The starting design is a 63-residue minibinder made of two helices joined by a short loop, and it has no well-defined placement on its target, a GIY-YIG domain-containing protein from Leptospira wolffii. All structures and binding outcomes described here are computed rather than measured.

Target sequence: MASNYNGEEIPAFSEIIDSAKTNINKVKIGEYGFFQFYKENGKEYSLYLSNLNPSVKLDHESKKDFKGLYILSDEGVVQYVGISKNVLLRIKQHFVSNSHYSASLVYLMALKEHEDSERAKGKNEKYKYKDLRKDLPNFDDFRKIQQEVMRDRWRISFIPEEKSFHLHVLETYAACELKAKWNSFQTH

Starting binder sequence: MEEAKEEIEAMKEWAAQRLNEFKDEFLKEIKNKKERKFIRKAVKQNKKDMIEHIEGLLKEEEE

In silico complex, binder last:
Amino acid sequence: MASNYNGEEIPAFSEIIDSAKTNINKVKIGEYGFFQFYKENGKEYSLYLSNLNPSVKLDHESKKDFKGLYILSDEGVVQYVGISKNVLLRIKQHFVSNSHYSASLVYLMALKEHEDSERAKGKNEKYKYKDLRKDLPNFDDFRKIQQEVMRDRWRISFIPEEKSFHLHVLETYAACELKAKWNSFQTH
Amino acid sequence: MEEAKEEIEAMKEWAAQRLNEFKDEFLKEIKNKKERKFIRKAVKQNKKDMIEHIEGLLKEEEE
């Protein structure tokens, strides 16, 4: 059953899930590479929109980005599902930024790598994503290598979605249905 | 089977946390007491429904 709130309709969960199933069935996993949207220009990356599927409707005011869900995959295996009001900017943050706040996926991977290394040494410490110490050893080295791999090999898919309740439910549903590797690690 | 159960439990925990974060973000701009109560109730129901959906995925794998 749909409900109204502050101008935005809050539909019944079954309606949101039906919409999410339709969107997931239509999405082409691995449709884009990072360099189809971003070109290296000196020390920066410049956004190029000419390769974007015409069916993706850009934000009506900015004409440069869109609200929705993004899916990151590596050779067909879904790695991460995220949402943003500015999906293309968020992709740049994951693939290029040197900050653990902006490159949060790479930080999550670095944390897991550190935990595995400590366990191999007979230590059994766990770090929760939210218990961050800023001094994760070797994060900069790990990040540079991992981001290069992501820019060169990982693929990107999009599902535009402007409705806030639809988008947040779509994120959790898609991560589960696509068996995204890294999403559940955010709660550890 | 146990690996699939661990994945399902981790996804339930993550989904619940993400929907709580959505609720908190949504409520930052809402001051009306009745609207806030409505949103909290709607998110609570969505969390329950999502958890049940995720548990259904486990049953499908067992079959």

Each round makes a swap in the reference, the best design up to that point, and compares the result with it. The starting design is the first reference.

## Round 1: position 21

The swap p.Glu21Asp, in the binder's first helix, leaves predicted binding about the same. It keeps the negative charge and shortens the side chain by a methylene group. Neither version settles on the target reliably enough for contacts to be assigned, and the starting design remains the reference.

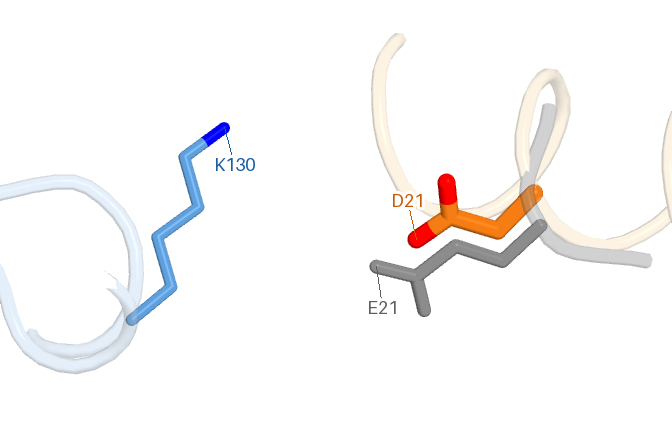
The p.Glu21Asp swap with target Lys130; in close-ups, the old side chain is gray, the new one orange and target residues blue. Each close-up shows one of several predicted models, with close polar atoms joined by dashes; the text counts only contacts that most of the models share.

## Round 2: position 43

With p.Val43Ala, in the second helix, the design is expected to bind about as well as the reference. Trimming the branched side chain to a methyl group leaves the binder's placement just as uncertain, and the swap is not kept.

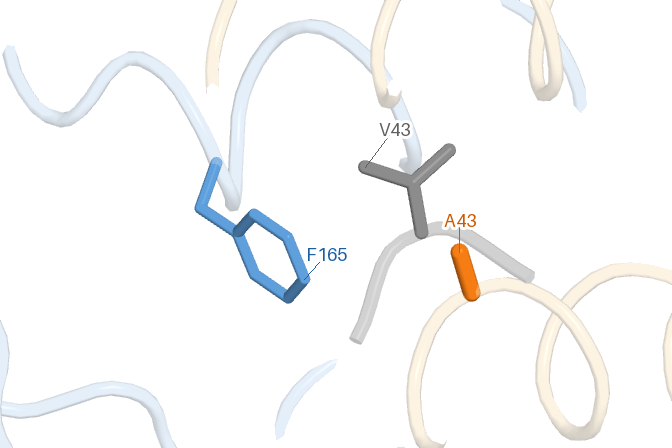
The p.Val43Ala swap with target Phe165.

## Round 3: position 46

The design carrying p.Asn46Tyr, also in the second helix, is predicted to bind far better. Where the asparagine version has no dependable placement, binder Tyr46 lies against target Phe13, Ile16, Phe165 and Val169 and forms a hydrogen bond to the backbone of target Pro11.

These residues come from both ends of the target's sequence and together make a hydrophobic patch. Tyrosine probably suits it because the ring covers nonpolar surface while the hydroxyl can reach a polar backbone group, a combination that the short amide of asparagine cannot offer. This design becomes the reference.

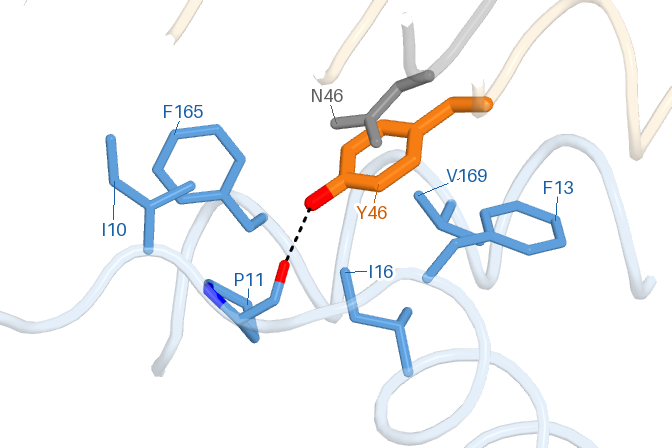
The p.Asn46Tyr swap with target Ile10, Pro11, Phe13, Ile16, Phe165 and Val169.

## Round 4: position 46

A weaker binder is expected from p.Tyr46Thr. Threonine still touches target Phe13, but loses the contacts with target Ile16, Phe165 and Val169 and the hydrogen bond to Pro11. Binder Ala42 and Val43 now meet target Phe165, without making up the difference. A hydroxyl on a short side chain appears to be no substitute for the reach and surface of tyrosine, so binder Tyr46 stays.

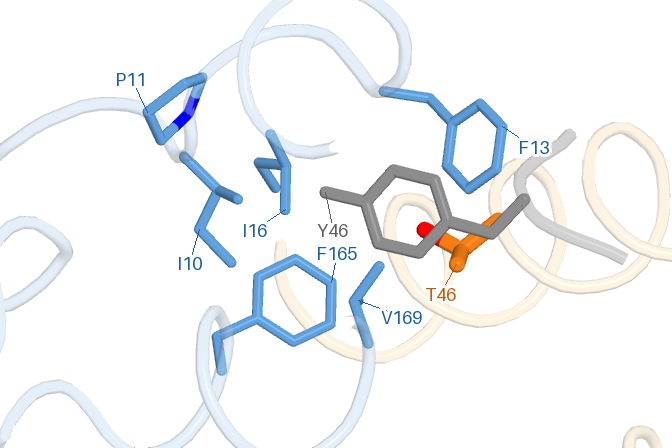
The p.Tyr46Thr swap with target Ile10, Pro11, Phe13, Ile16, Phe165 and Val169.

## Round 5: position 15

The p.Ala15Phe variant is predicted to bind far worse. In the reference, this first-helix alanine rests against target Thr172; with phenylalanine, the binder no longer has a reliable position on the target. The likely reason is that the helices approach closely here, leaving room for a methyl group but not for an aromatic ring. Alanine is retained.

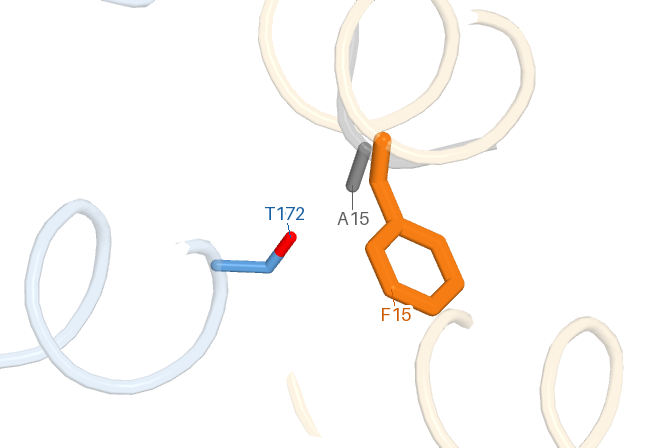
The p.Ala15Phe swap with target Thr172.

## Round 6: position 49

Introducing p.Asp49Ile into the second helix is expected to give a much weaker binder. Both side chains contact target Phe13, so a hydrophobic residue might seem the more natural partner. However, binder Tyr46, about one helical turn away, loses its hydrogen bond to target Pro11, while binder Ala42 and Val43 come against target Phe165, as in round 4. This suggests that the branched isoleucine shifts the helix into a less favorable seating. The reference keeps aspartate.

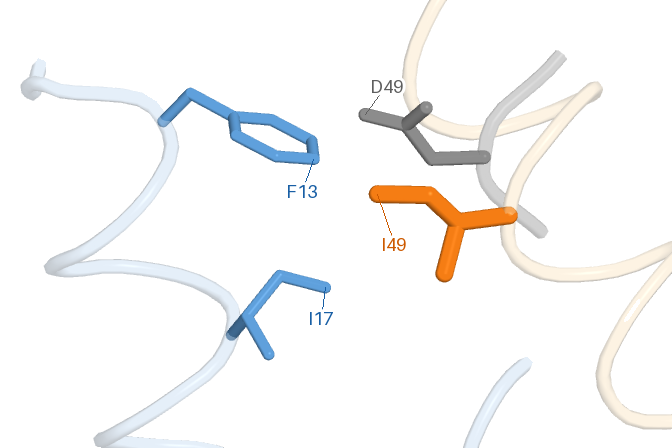
The p.Asp49Ile swap with target Phe13 and Ile17.

## Round 7: position 22

With p.Phe22Tyr, in the first helix, the design is predicted to bind worse. Either ring sits against target Ser164, Phe165 and His168, so the contacts alone do not explain the loss. One possibility is that the added hydroxyl is crowded or partly buried without a hydrogen-bond partner. The swap is dropped.

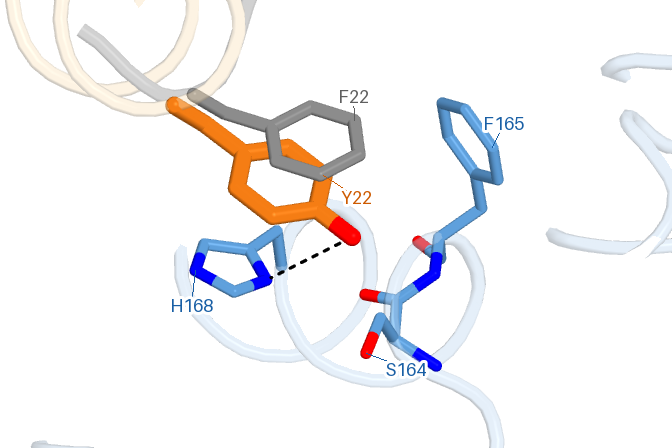
The p.Phe22Tyr swap with target Ser164, Phe165 and His168.

## Round 8: position 22

The swap p.Phe22Val yields a design predicted to bind far worse. Phenylalanine spans target Ser164, Phe165 and His168, whereas with valine the placement of the whole binder becomes uncertain. Valine is probably too short to cover this surface, and its branching near the backbone is also less suited to a helix. Binder Phe22 stays.

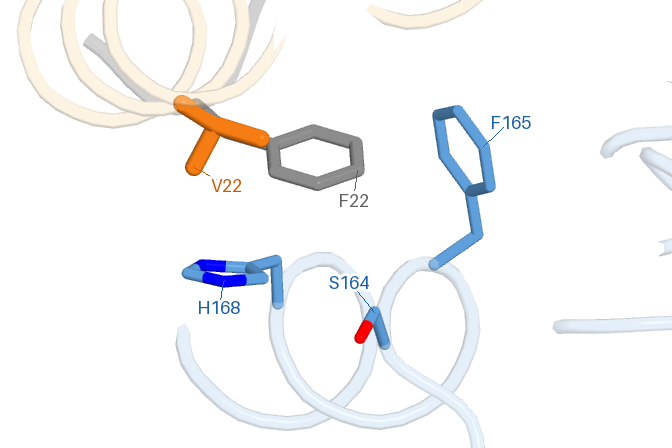
The p.Phe22Val swap with target Ser164, Phe165 and His168.

## Round 9: position 26

Predicted binding is essentially unchanged by p.Phe26Ser, late in the first helix. The phenylalanine touches target Tyr5 and Phe165, while serine makes no lasting contact with the target. Binder Ala42 gains a contact with target Ile10, which may offset the loss, or the ring may simply contribute little. An aromatic residue at the interface is thus not always essential. With no gain, the reference stands.

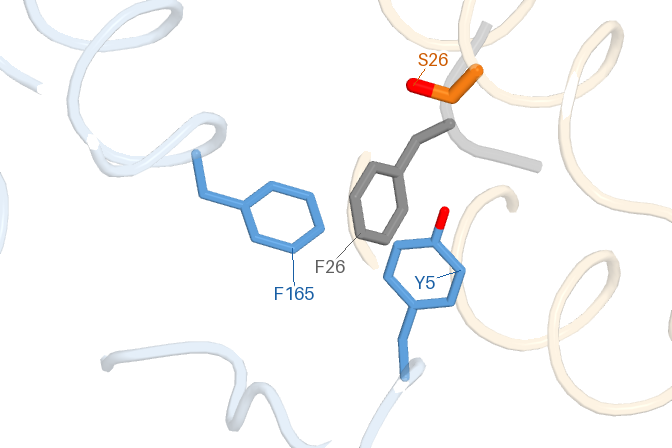
The p.Phe26Ser swap with target Tyr5 and Phe165.

## Round 10: position 13

The p.Glu13Gln variant is expected to bind much like the reference. Glutamate and glutamine are similar in shape, and from this first-helix position both lie against target Thr187. The negative charge therefore seems unimportant to that contact. The swap is not carried forward.

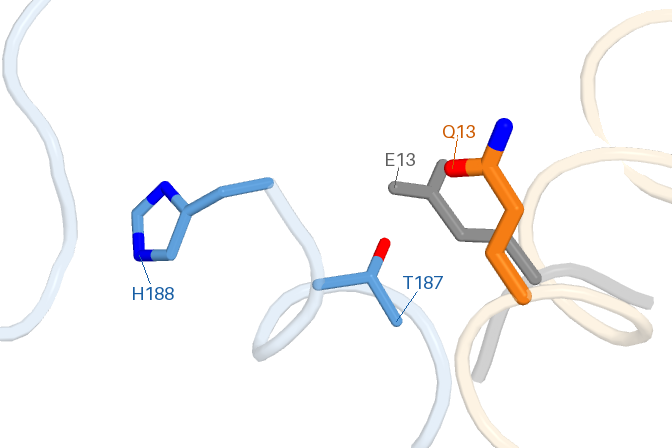
The p.Glu13Gln swap with target Thr187 and His188.

## Round 11: position 30

The swap p.Ile30Val, in the loop between the helices, is expected to make a much stronger binder. Valine touches target Tyr5 just as isoleucine does, and the differences appear elsewhere. Binder Glu35 gains a hydrogen bond to the backbone of target Asn6, binder Leu19 reaches target Val169, and binder Met50 reaches target Cys176.

Because the new contacts involve both binder helices, a plausible reading is that the slightly smaller loop residue lets the whole hairpin settle more snugly. This design, which also carries binder Tyr46, becomes the reference.

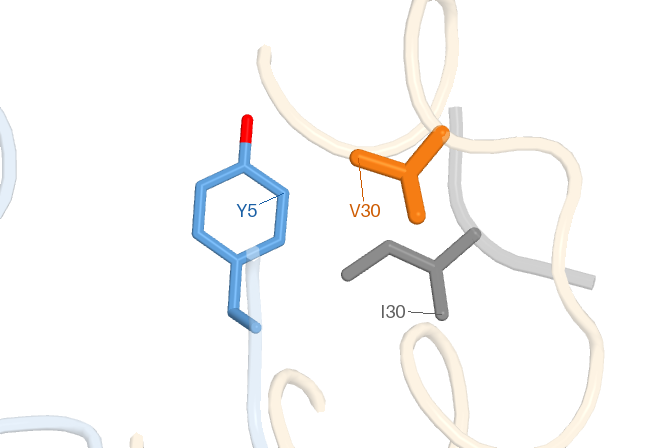
The p.Ile30Val swap with target Tyr5.

## Round 12: position 22

The design with p.Phe22Leu is predicted to bind far worse than the new reference. Leucine keeps the contacts with target Ser164, Phe165 and His168, and binder Phe26 now also touches target Ser164. Yet the contacts that binder Leu19, Glu35 and Met50 gain in round 11 all disappear. Taken with the tyrosine and valine results, this suggests that the site favors a flat, nonpolar ring and that hydrophobicity alone is insufficient. Phenylalanine is retained.

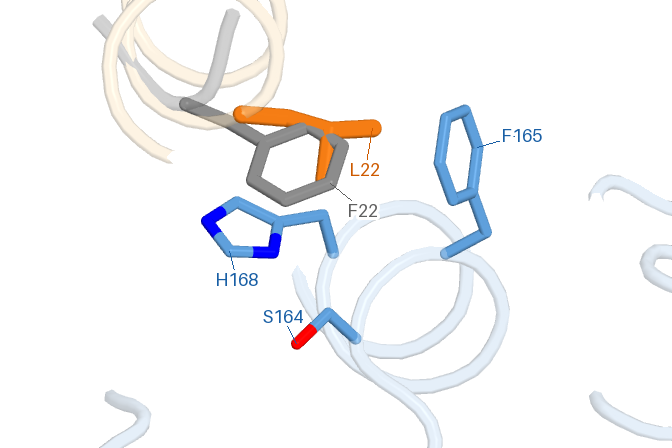
The p.Phe22Leu swap with target Ser164, Phe165 and His168.

## Round 13: position 61

Near the end of the second helix, p.Glu61Asn makes no appreciable difference to predicted binding. The glutamate only grazes target Lys179, and asparagine has no persistent target contact. Despite the opposite charges, the original pairing appears to add little at this edge of the interface. The reference is unchanged.

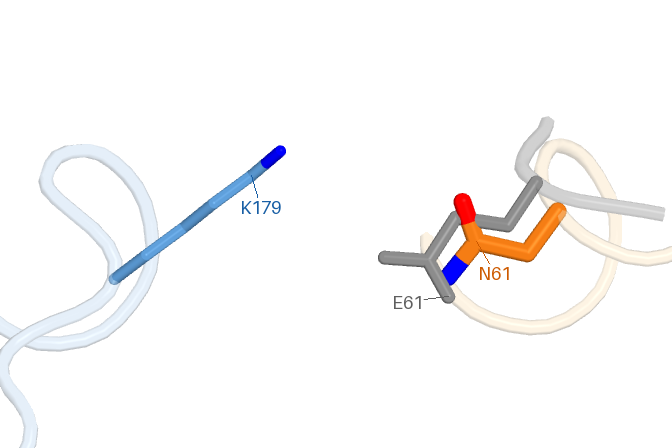
The p.Glu61Asn swap with target Lys179.

## Round 14: position 7

A much weaker binder is expected from p.Glu7Gln, early in the first helix. The glutamate has no consistent contact with the target, and glutamine only brushes target Lys181 and Ser184. Farther away, binder Glu35 loses both its contact with target Tyr5 and its hydrogen bond to target Asn6, binder Leu19 parts from target Val169, and binder Phe38 picks up target Ile10.

Removing the charge may alter longer-range electrostatics and with them the binder's seating, but the local contacts do not account for so large an effect. The swap is discarded.

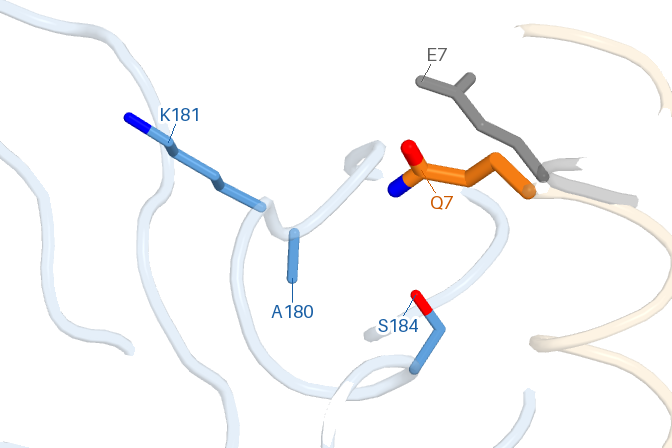
The p.Glu7Gln swap with target Ala180, Lys181 and Ser184.

## Round 15: position 35

With p.Glu35Asp, near the start of the second helix, the design is predicted to bind worse. Aspartate stays against target Tyr5 but lacks the hydrogen bond to the backbone of target Asn6, and binder Met50 loses touch with target Cys176. Since the charge is the same, the longer reach of glutamate is probably what matters. Binder Glu35 stays.

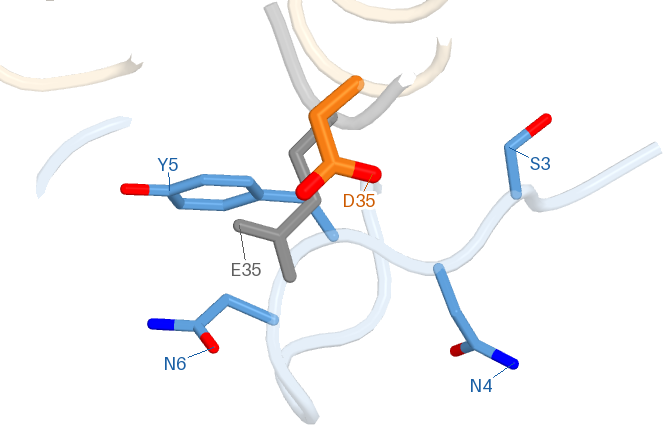
The p.Glu35Asp swap with target Ser3, Asn4, Tyr5 and Asn6.

## Round 16: position 15

The swap p.Ala15Phe, now made in the reference that carries binder Val30, again gives a design predicted to bind far worse. The close fit of alanine against target Thr172 gives way to an ill-defined complex, as in round 5. The altered loop apparently creates no room for a ring here, and alanine is kept.

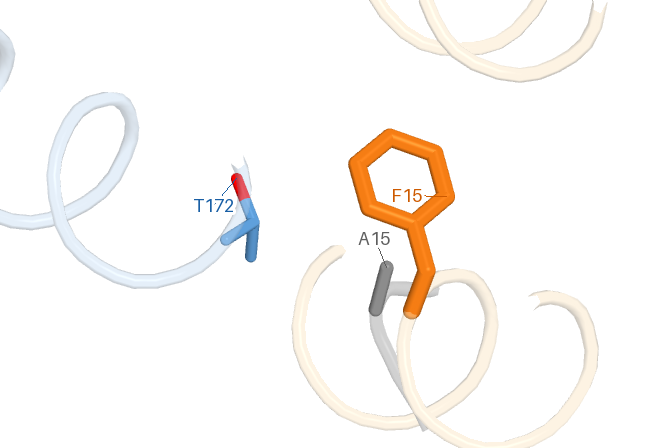
The p.Ala15Phe swap with target Thr172.

## The final design

The best design overall is p.Asn46Tyr+p.Ile30Val, the reference since round 11. It is predicted to bind far better than the starting design, and its modelled interface is well defined.

Final binder sequence: MEEAKEEIEAMKEWAAQRLNEFKDEFLKEVKNKKERKFIRKAVKQYKKDMIEHIEGLLKEEEE

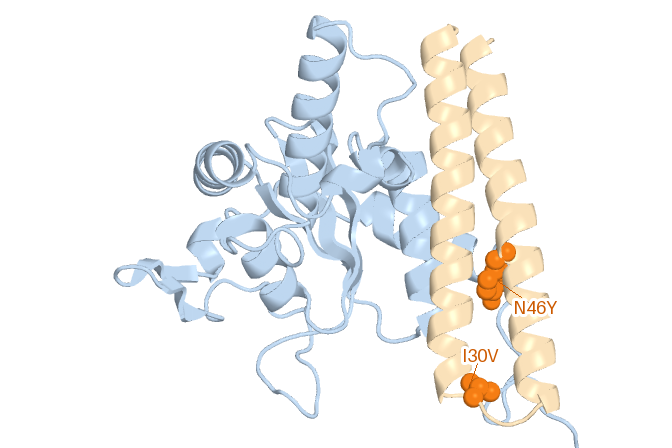
The whole final complex, with the target in pale blue, the binder in pale orange and the side chains changed by p.Asn46Tyr+p.Ile30Val as orange spheres.

## What this target wants from a binder

The predictions favor a binder that covers the largely hydrophobic face formed by target Phe13, Ile16 and the helical stretch from Ser164 to Glu177. Binder position 46 does best with tyrosine, which combines ring packing with a backbone hydrogen bond. Position 22 favors phenylalanine over tyrosine, leucine or valine, and position 15 favors a small side chain. Toward the target's N-terminal loop, valine is preferred to isoleucine at binder position 30, and glutamate to aspartate at 35.

Other parts of the modelled interface are untested by swaps. Binder Trp14 lies across a broad area that includes target Glu171, Ala175 and Gln186, and hydrogen-bonds to the backbone of target Asn183. Binder Arg18 forms a salt bridge with target Glu171, binder His53 hydrogen-bonds to target Glu177, and binder Met11, Met50, Ile54 and Leu57 gather around target Cys176.

Binder positions 13, 26 and 61 tolerate the swaps tried, while the neutral results at 21 and 43 come from an unplaced binder and say little about this interface. The predictions argue against a bulky ring at binder position 15, smaller side chains at 22, 35 or 46, isoleucine for Asp49 and glutamine for Glu7. They favor side chains that fit locally while preserving the packing of both binder helices and the hydrogen bonds to the target backbone at Asn6 and Pro11.